# A helical minibinder against a glycosyl hydrolase family 38 protein

A lysine stands out on one strand of this target, just past a pair of leucines, offering a positive charge beside a stretch of hydrophobic surface. The target is a glycosyl hydrolase family 38 C-terminal beta sandwich domain-containing protein, possibly just one domain of it. All structures and effects described here were computed, not measured.

Target sequence: MANKYFRDVLTPAANTESVLYTVPAANAATVASLRVTNRNASSATLNVKLYPAGGATGYSLLKSYVLPTNATMDVFSGVPLNMEETDELKVESSVTTVDFVISYLEMDRN

Starting binder: SVEEENEDSLAVFRFLLANQWAFFDAGYESDEELEEAFLRAAIEHGRERGMSEETTRRWFEEFYPVYREMWRRRRER

The 77-residue binder laid helix 1 along the target's Tyr65, Val66 and Met73 to Leu81. Helix 3 crossed the strand from Tyr59 to that lysine, Lys63, and reached Glu84 and Asp87. Each mutant was compared with the working design, the best up to that point.

## Lysine in place of Gln20

The binder's Gln20, on helix 1, had no steady target contact. Lysine there was predicted to leave binding essentially unchanged and was not kept. It only grazed the target's Pro80, probably leaving its charge in solvent.

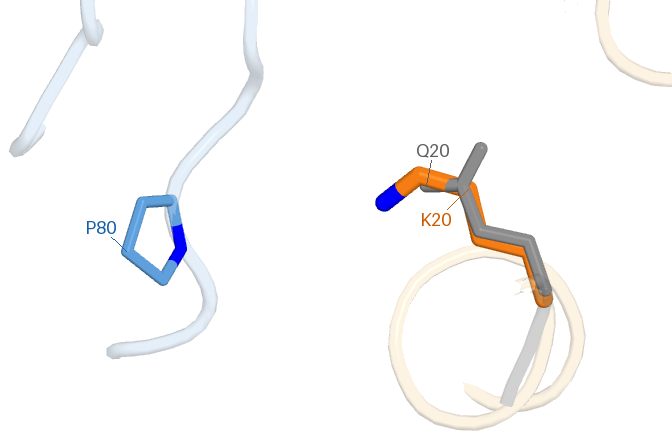
Lysine in place of Gln20 near the target's Pro80, with the old side chain gray, the new one orange and target residues blue. Dashes in these pictures mark polar contacts in a single prediction; some don't hold up in repeat predictions, and the text doesn't count them.

## Glutamine in place of Glu62

On helix 3, Glu62 hydrogen-bonded to the target's Ser60 and packed against Ser60 and Lys63. The swap to glutamine was expected to reduce affinity and was dropped. The amide bonded to Lys63 instead of Ser60, and the binder's Trp59 lost its packing on Lys63. A negative charge probably suits this neighborhood better.

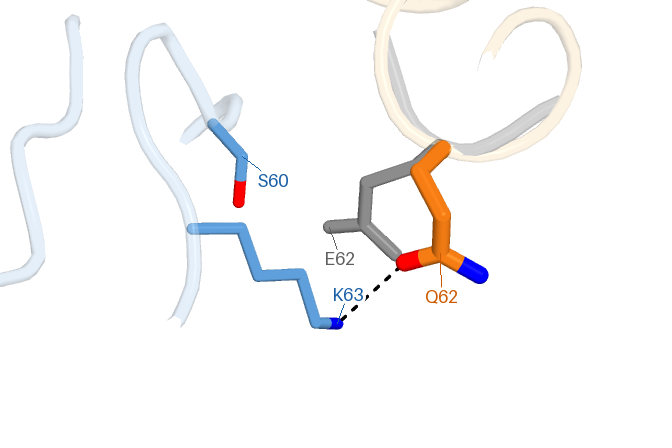
Glutamine in place of Glu62, with the target's Ser60 and Lys63.

## Tyrosine in place of Phe63

The binder's Phe63, also on helix 3, lay against the target's Ser60, Leu61, Leu62 and Lys63. Tyrosine was predicted to strengthen binding, and this mutant became the working design. The ring kept its packing and gained a hydrogen bond to the Lys63 backbone, presumably through the added hydroxyl.

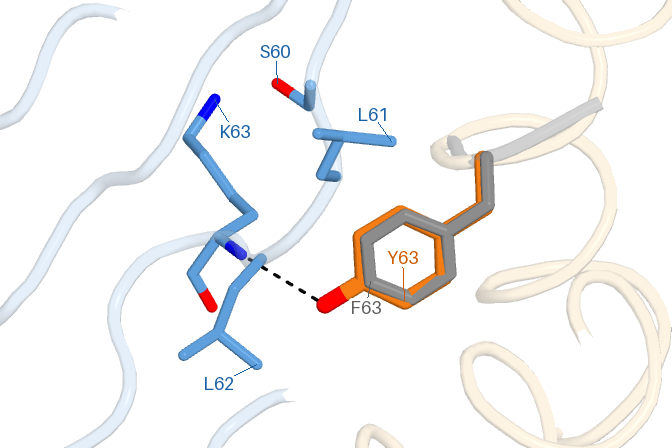
Tyrosine in place of Phe63, with the target's Ser60, Leu61, Leu62 and Lys63.

## Asparagine in place of Pro65

Pro65 of helix 3 rested on the target's Tyr59. Asparagine was predicted to weaken binding, so proline stayed. The new residue still met Tyr59, but the binder's Trp59 came off Lys63. Proline may shape the helix in a way that positions its neighbors.

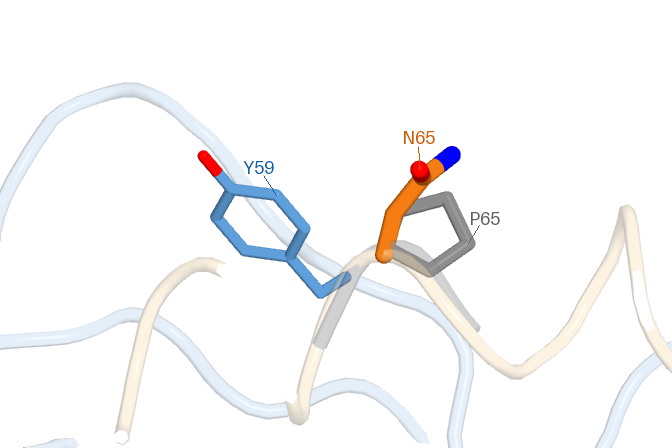
Asparagine in place of Pro65, beside the target's Tyr59.

## Lysine in place of Arg73

Late in helix 3, Arg73 packed on the target's Glu84 and formed salt bridges with both Glu84 and Asp87. Lysine was expected to reduce affinity and was set aside. It retained only the bridge to Glu84, suggesting that arginine's broad guanidinium group is needed to span both acids.

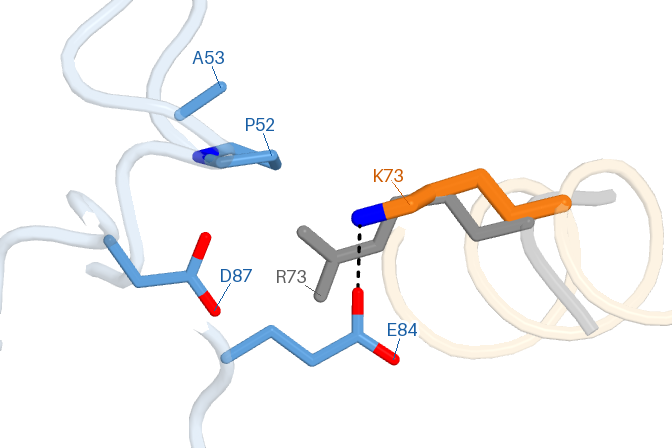
Lysine in place of Arg73, with the target's Pro52, Ala53, Glu84 and Asp87.

## Arginine in place of Glu62

In the working design, Glu62 bonded to the target's Ser60 and also formed a salt bridge with Lys63. Arginine was predicted to weaken binding sharply, and glutamate remained. The swap put like charges together and cost both the Ser60 bond and the packing of the binder's Trp59. Repulsion from Lys63 probably compounded the loss.

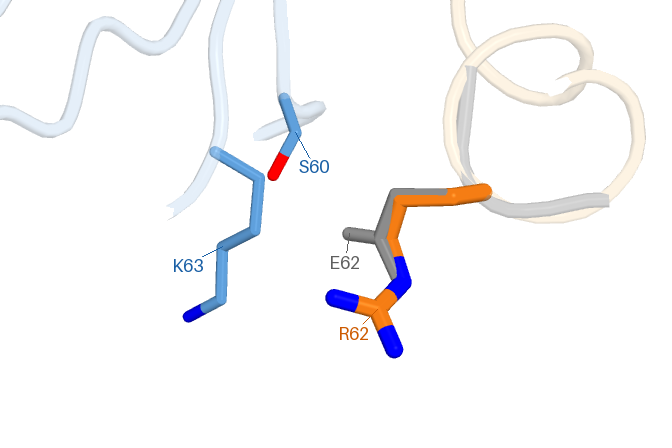
Arginine in place of Glu62, with the target's Ser60 and Lys63.

## Isoleucine in place of Asn6

Early in helix 1, Asn6 packed on the target's Tyr65 and hydrogen-bonded to the backbone of its Val66. Isoleucine was expected to reduce affinity greatly and was discarded. The complex could not be modelled with confidence, so the new contacts are unknown, but an isoleucine side chain cannot make that hydrogen bond.

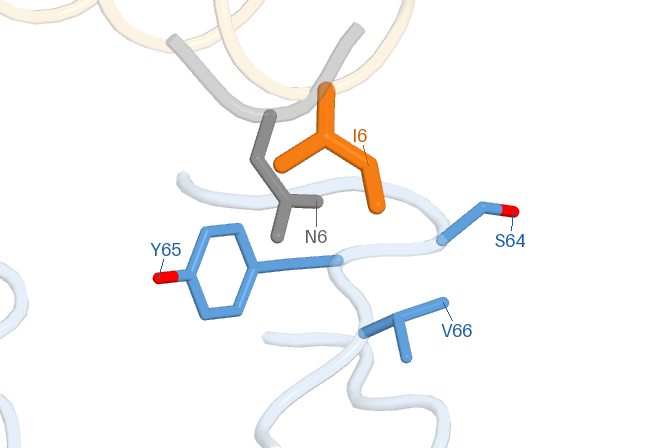
Isoleucine in place of Asn6, with the target's Ser64, Tyr65 and Val66.

## Glutamine in place of Asn6

Glutamine lengthened the amide side chain that met the target's Tyr65 and Val66. This mutant was predicted to weaken binding and was not kept. The backbone bond survived, but the binder's Val2 and Trp59 lost their packing on the target's Val66 and Lys63, respectively. The extra length may have shifted how the binder sat.

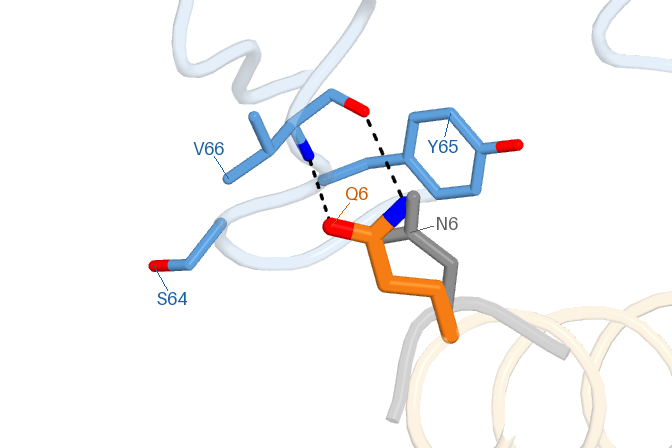
Glutamine in place of Asn6, with the target's Ser64, Tyr65 and Val66.

## Valine in place of Leu17

Leu17 of helix 1 nestled among the target's Phe76, Val79 and Leu81. With valine, binding was predicted to weaken substantially, so leucine stayed. Only the Val79 contact remained, and the binder's Ala18 lost its own hold on Val79. Valine was apparently too short to fill this hydrophobic patch.

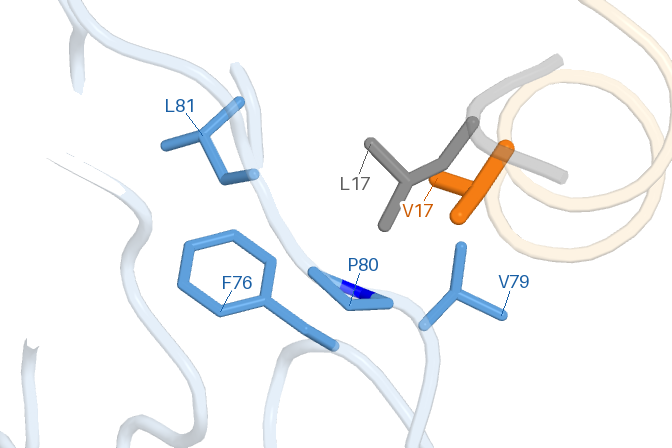
Valine in place of Leu17, with the target's Phe76, Val79, Pro80 and Leu81.

## Valine in place of Leu10

Leu10, two turns earlier, touched the target's Tyr65 and Met73. Valine was expected to leave affinity about the same and was not adopted. It kept Tyr65 and lost Met73, suggesting that the latter contact contributed little.

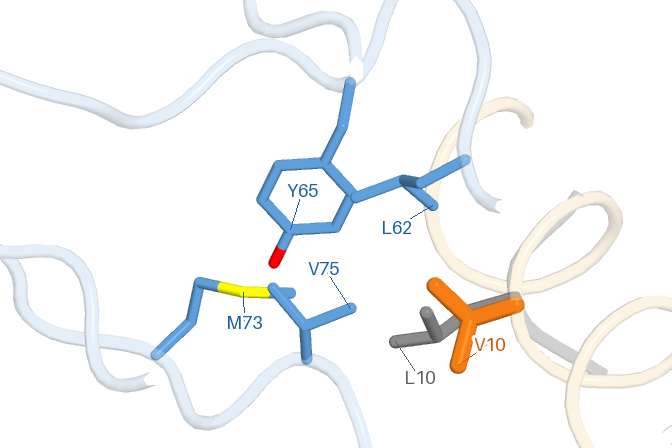
Valine in place of Leu10, with the target's Leu62, Tyr65, Met73 and Val75.

## Histidine in place of Arg73

Histidine replaced the arginine that bridged the target's Glu84 and Asp87. The swap was expected to reduce affinity severely and was dropped. Short and mostly uncharged, histidine only brushed Glu84. The binder's Met70 gained packing on Leu50 while its Leu17 lost Leu81, but the two missing salt bridges are the likelier cause.

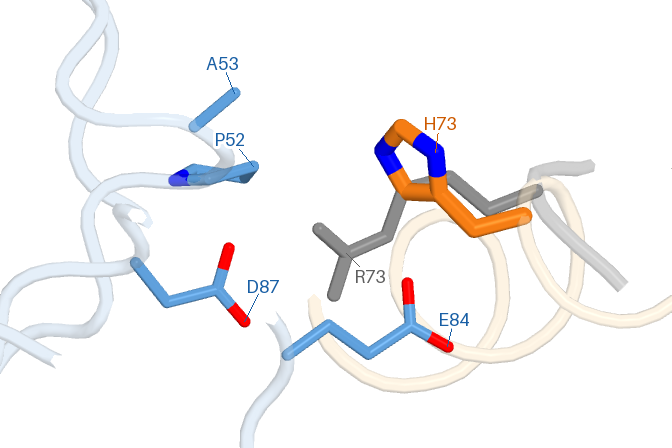
Histidine in place of Arg73, with the target's Pro52, Ala53, Glu84 and Asp87.

## Phenylalanine in place of Glu62

This swap put an aromatic ring where glutamate had engaged the target's Ser60 and Lys63. It was predicted to weaken binding markedly and was not kept. The ring packed on both residues without any polar bond, while the binder's Leu17 lost Leu81 and its Tyr63 lost Leu62. Packing alone seemed a poor substitute for the carboxylate.

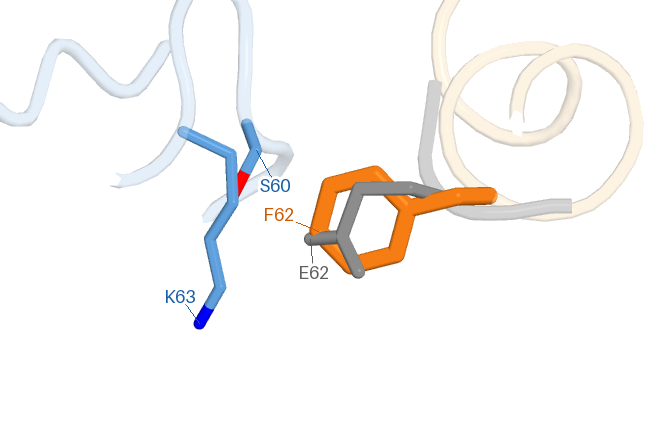
Phenylalanine in place of Glu62, with the target's Ser60 and Lys63.

## Methionine in place of Phe13

Phe13 of helix 1 packed against the target's Leu61, Val75 and Phe76. Methionine was expected to enhance affinity, and it joined Tyr63 in the working design. It packed only on Val75, so the contacts do not explain the gain. Perhaps a flexible side chain let the helix settle more easily.

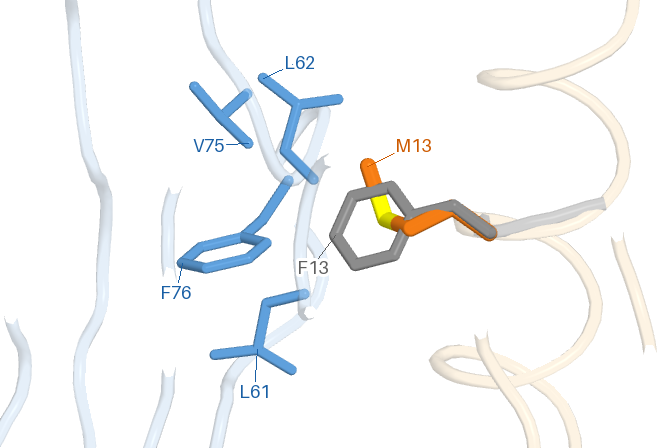
Methionine in place of Phe13, with the target's Leu61, Leu62, Val75 and Phe76.

## Isoleucine in place of Met70

Met70 of helix 3 only skimmed the target's Leu50, Leu81 and Asn82. Predicted binding held about level with isoleucine, and methionine was retained. Isoleucine made no steady target contact, so those glancing touches probably mattered little.

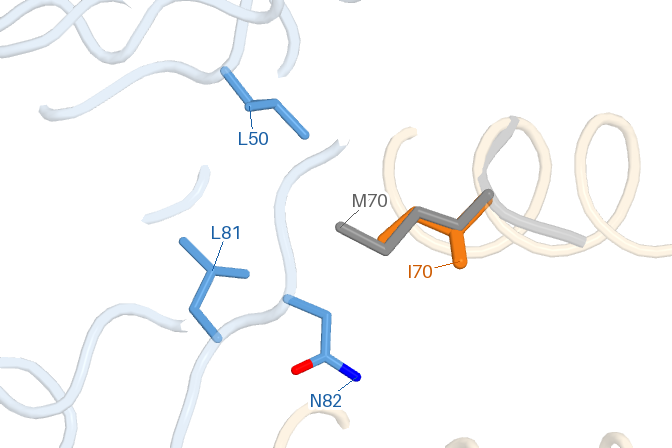
Isoleucine in place of Met70, with the target's Leu50, Leu81 and Asn82.

## Tyrosine in place of Leu17

Tyrosine brought a larger side chain to leucine's seat among the target's Phe76, Val79 and Leu81. It was expected to reduce affinity steeply and was discarded. It kept Val79 and bonded to the Pro80 backbone but lost Phe76 and Leu81. The binder's Leu10, Met13 and Arg14 also shed contacts, despite gains by Met70 and Arg73 on helix 3. The ring probably fitted poorly and displaced helix 1.

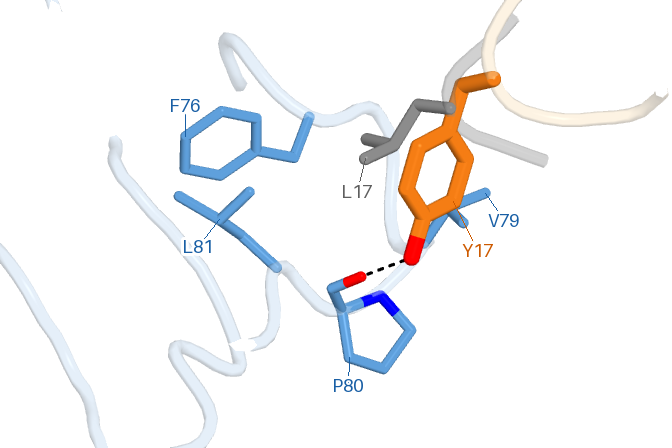
Tyrosine in place of Leu17, with the target's Phe76, Val79, Pro80 and Leu81.

## Alanine in place of Tyr67

Tyr67 of helix 3 made only faint contact with the target's Leu61. Alanine was predicted to make little difference to binding and was not carried forward. It had no steady target contact. The binder's Met13 picked up Leu61, while its Arg14 and Leu17 lost some packing, changes that may have offset one another.

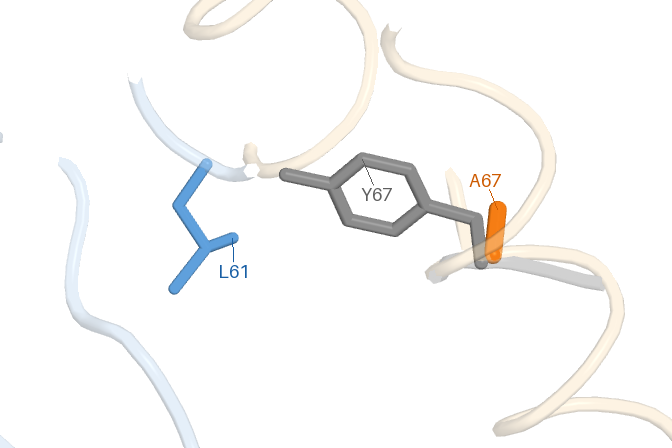
Alanine in place of Tyr67, near the target's Leu61.

## The final design and what the target wants

The best design carried tyrosine in place of Phe63 and methionine in place of Phe13. Together, these swaps were predicted to strengthen binding greatly over the start, with a confidently modelled interface.

Final binder: SVEEENEDSLAVMRFLLANQWAFFDAGYESDEELEEAFLRAAIEHGRERGMSEETTRRWFEEYYPVYREMWRRRRER

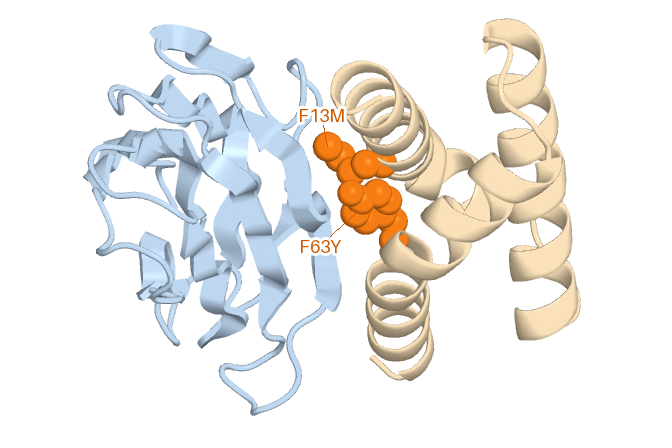
The final complex, with the target pale blue, the binder pale orange and the changed side chains Met13 and Tyr63 as orange spheres.

On helix 1, the predictions favored a short amide, Asn6, bonding to the target's Val66 backbone, and Leu17 fitting among Phe76, Val79 and Leu81. Methionine was preferred to phenylalanine at binder position 13, for unclear reasons.

On helix 3, they favored an acid, Glu62, beside the target's Ser60 and Lys63, and Tyr63 for both packing and a backbone hydrogen bond. They also favored Pro65 against the target's Tyr59, and Arg73 spanning Glu84 and Asp87.

Binder positions 10, 20, 67 and 70 each tolerated the one swap tried. The predictions argued against removing or reversing the charge at 62, lengthening the amide or making it hydrophobic at 6, shrinking or enlarging Leu17, and shortening Arg73.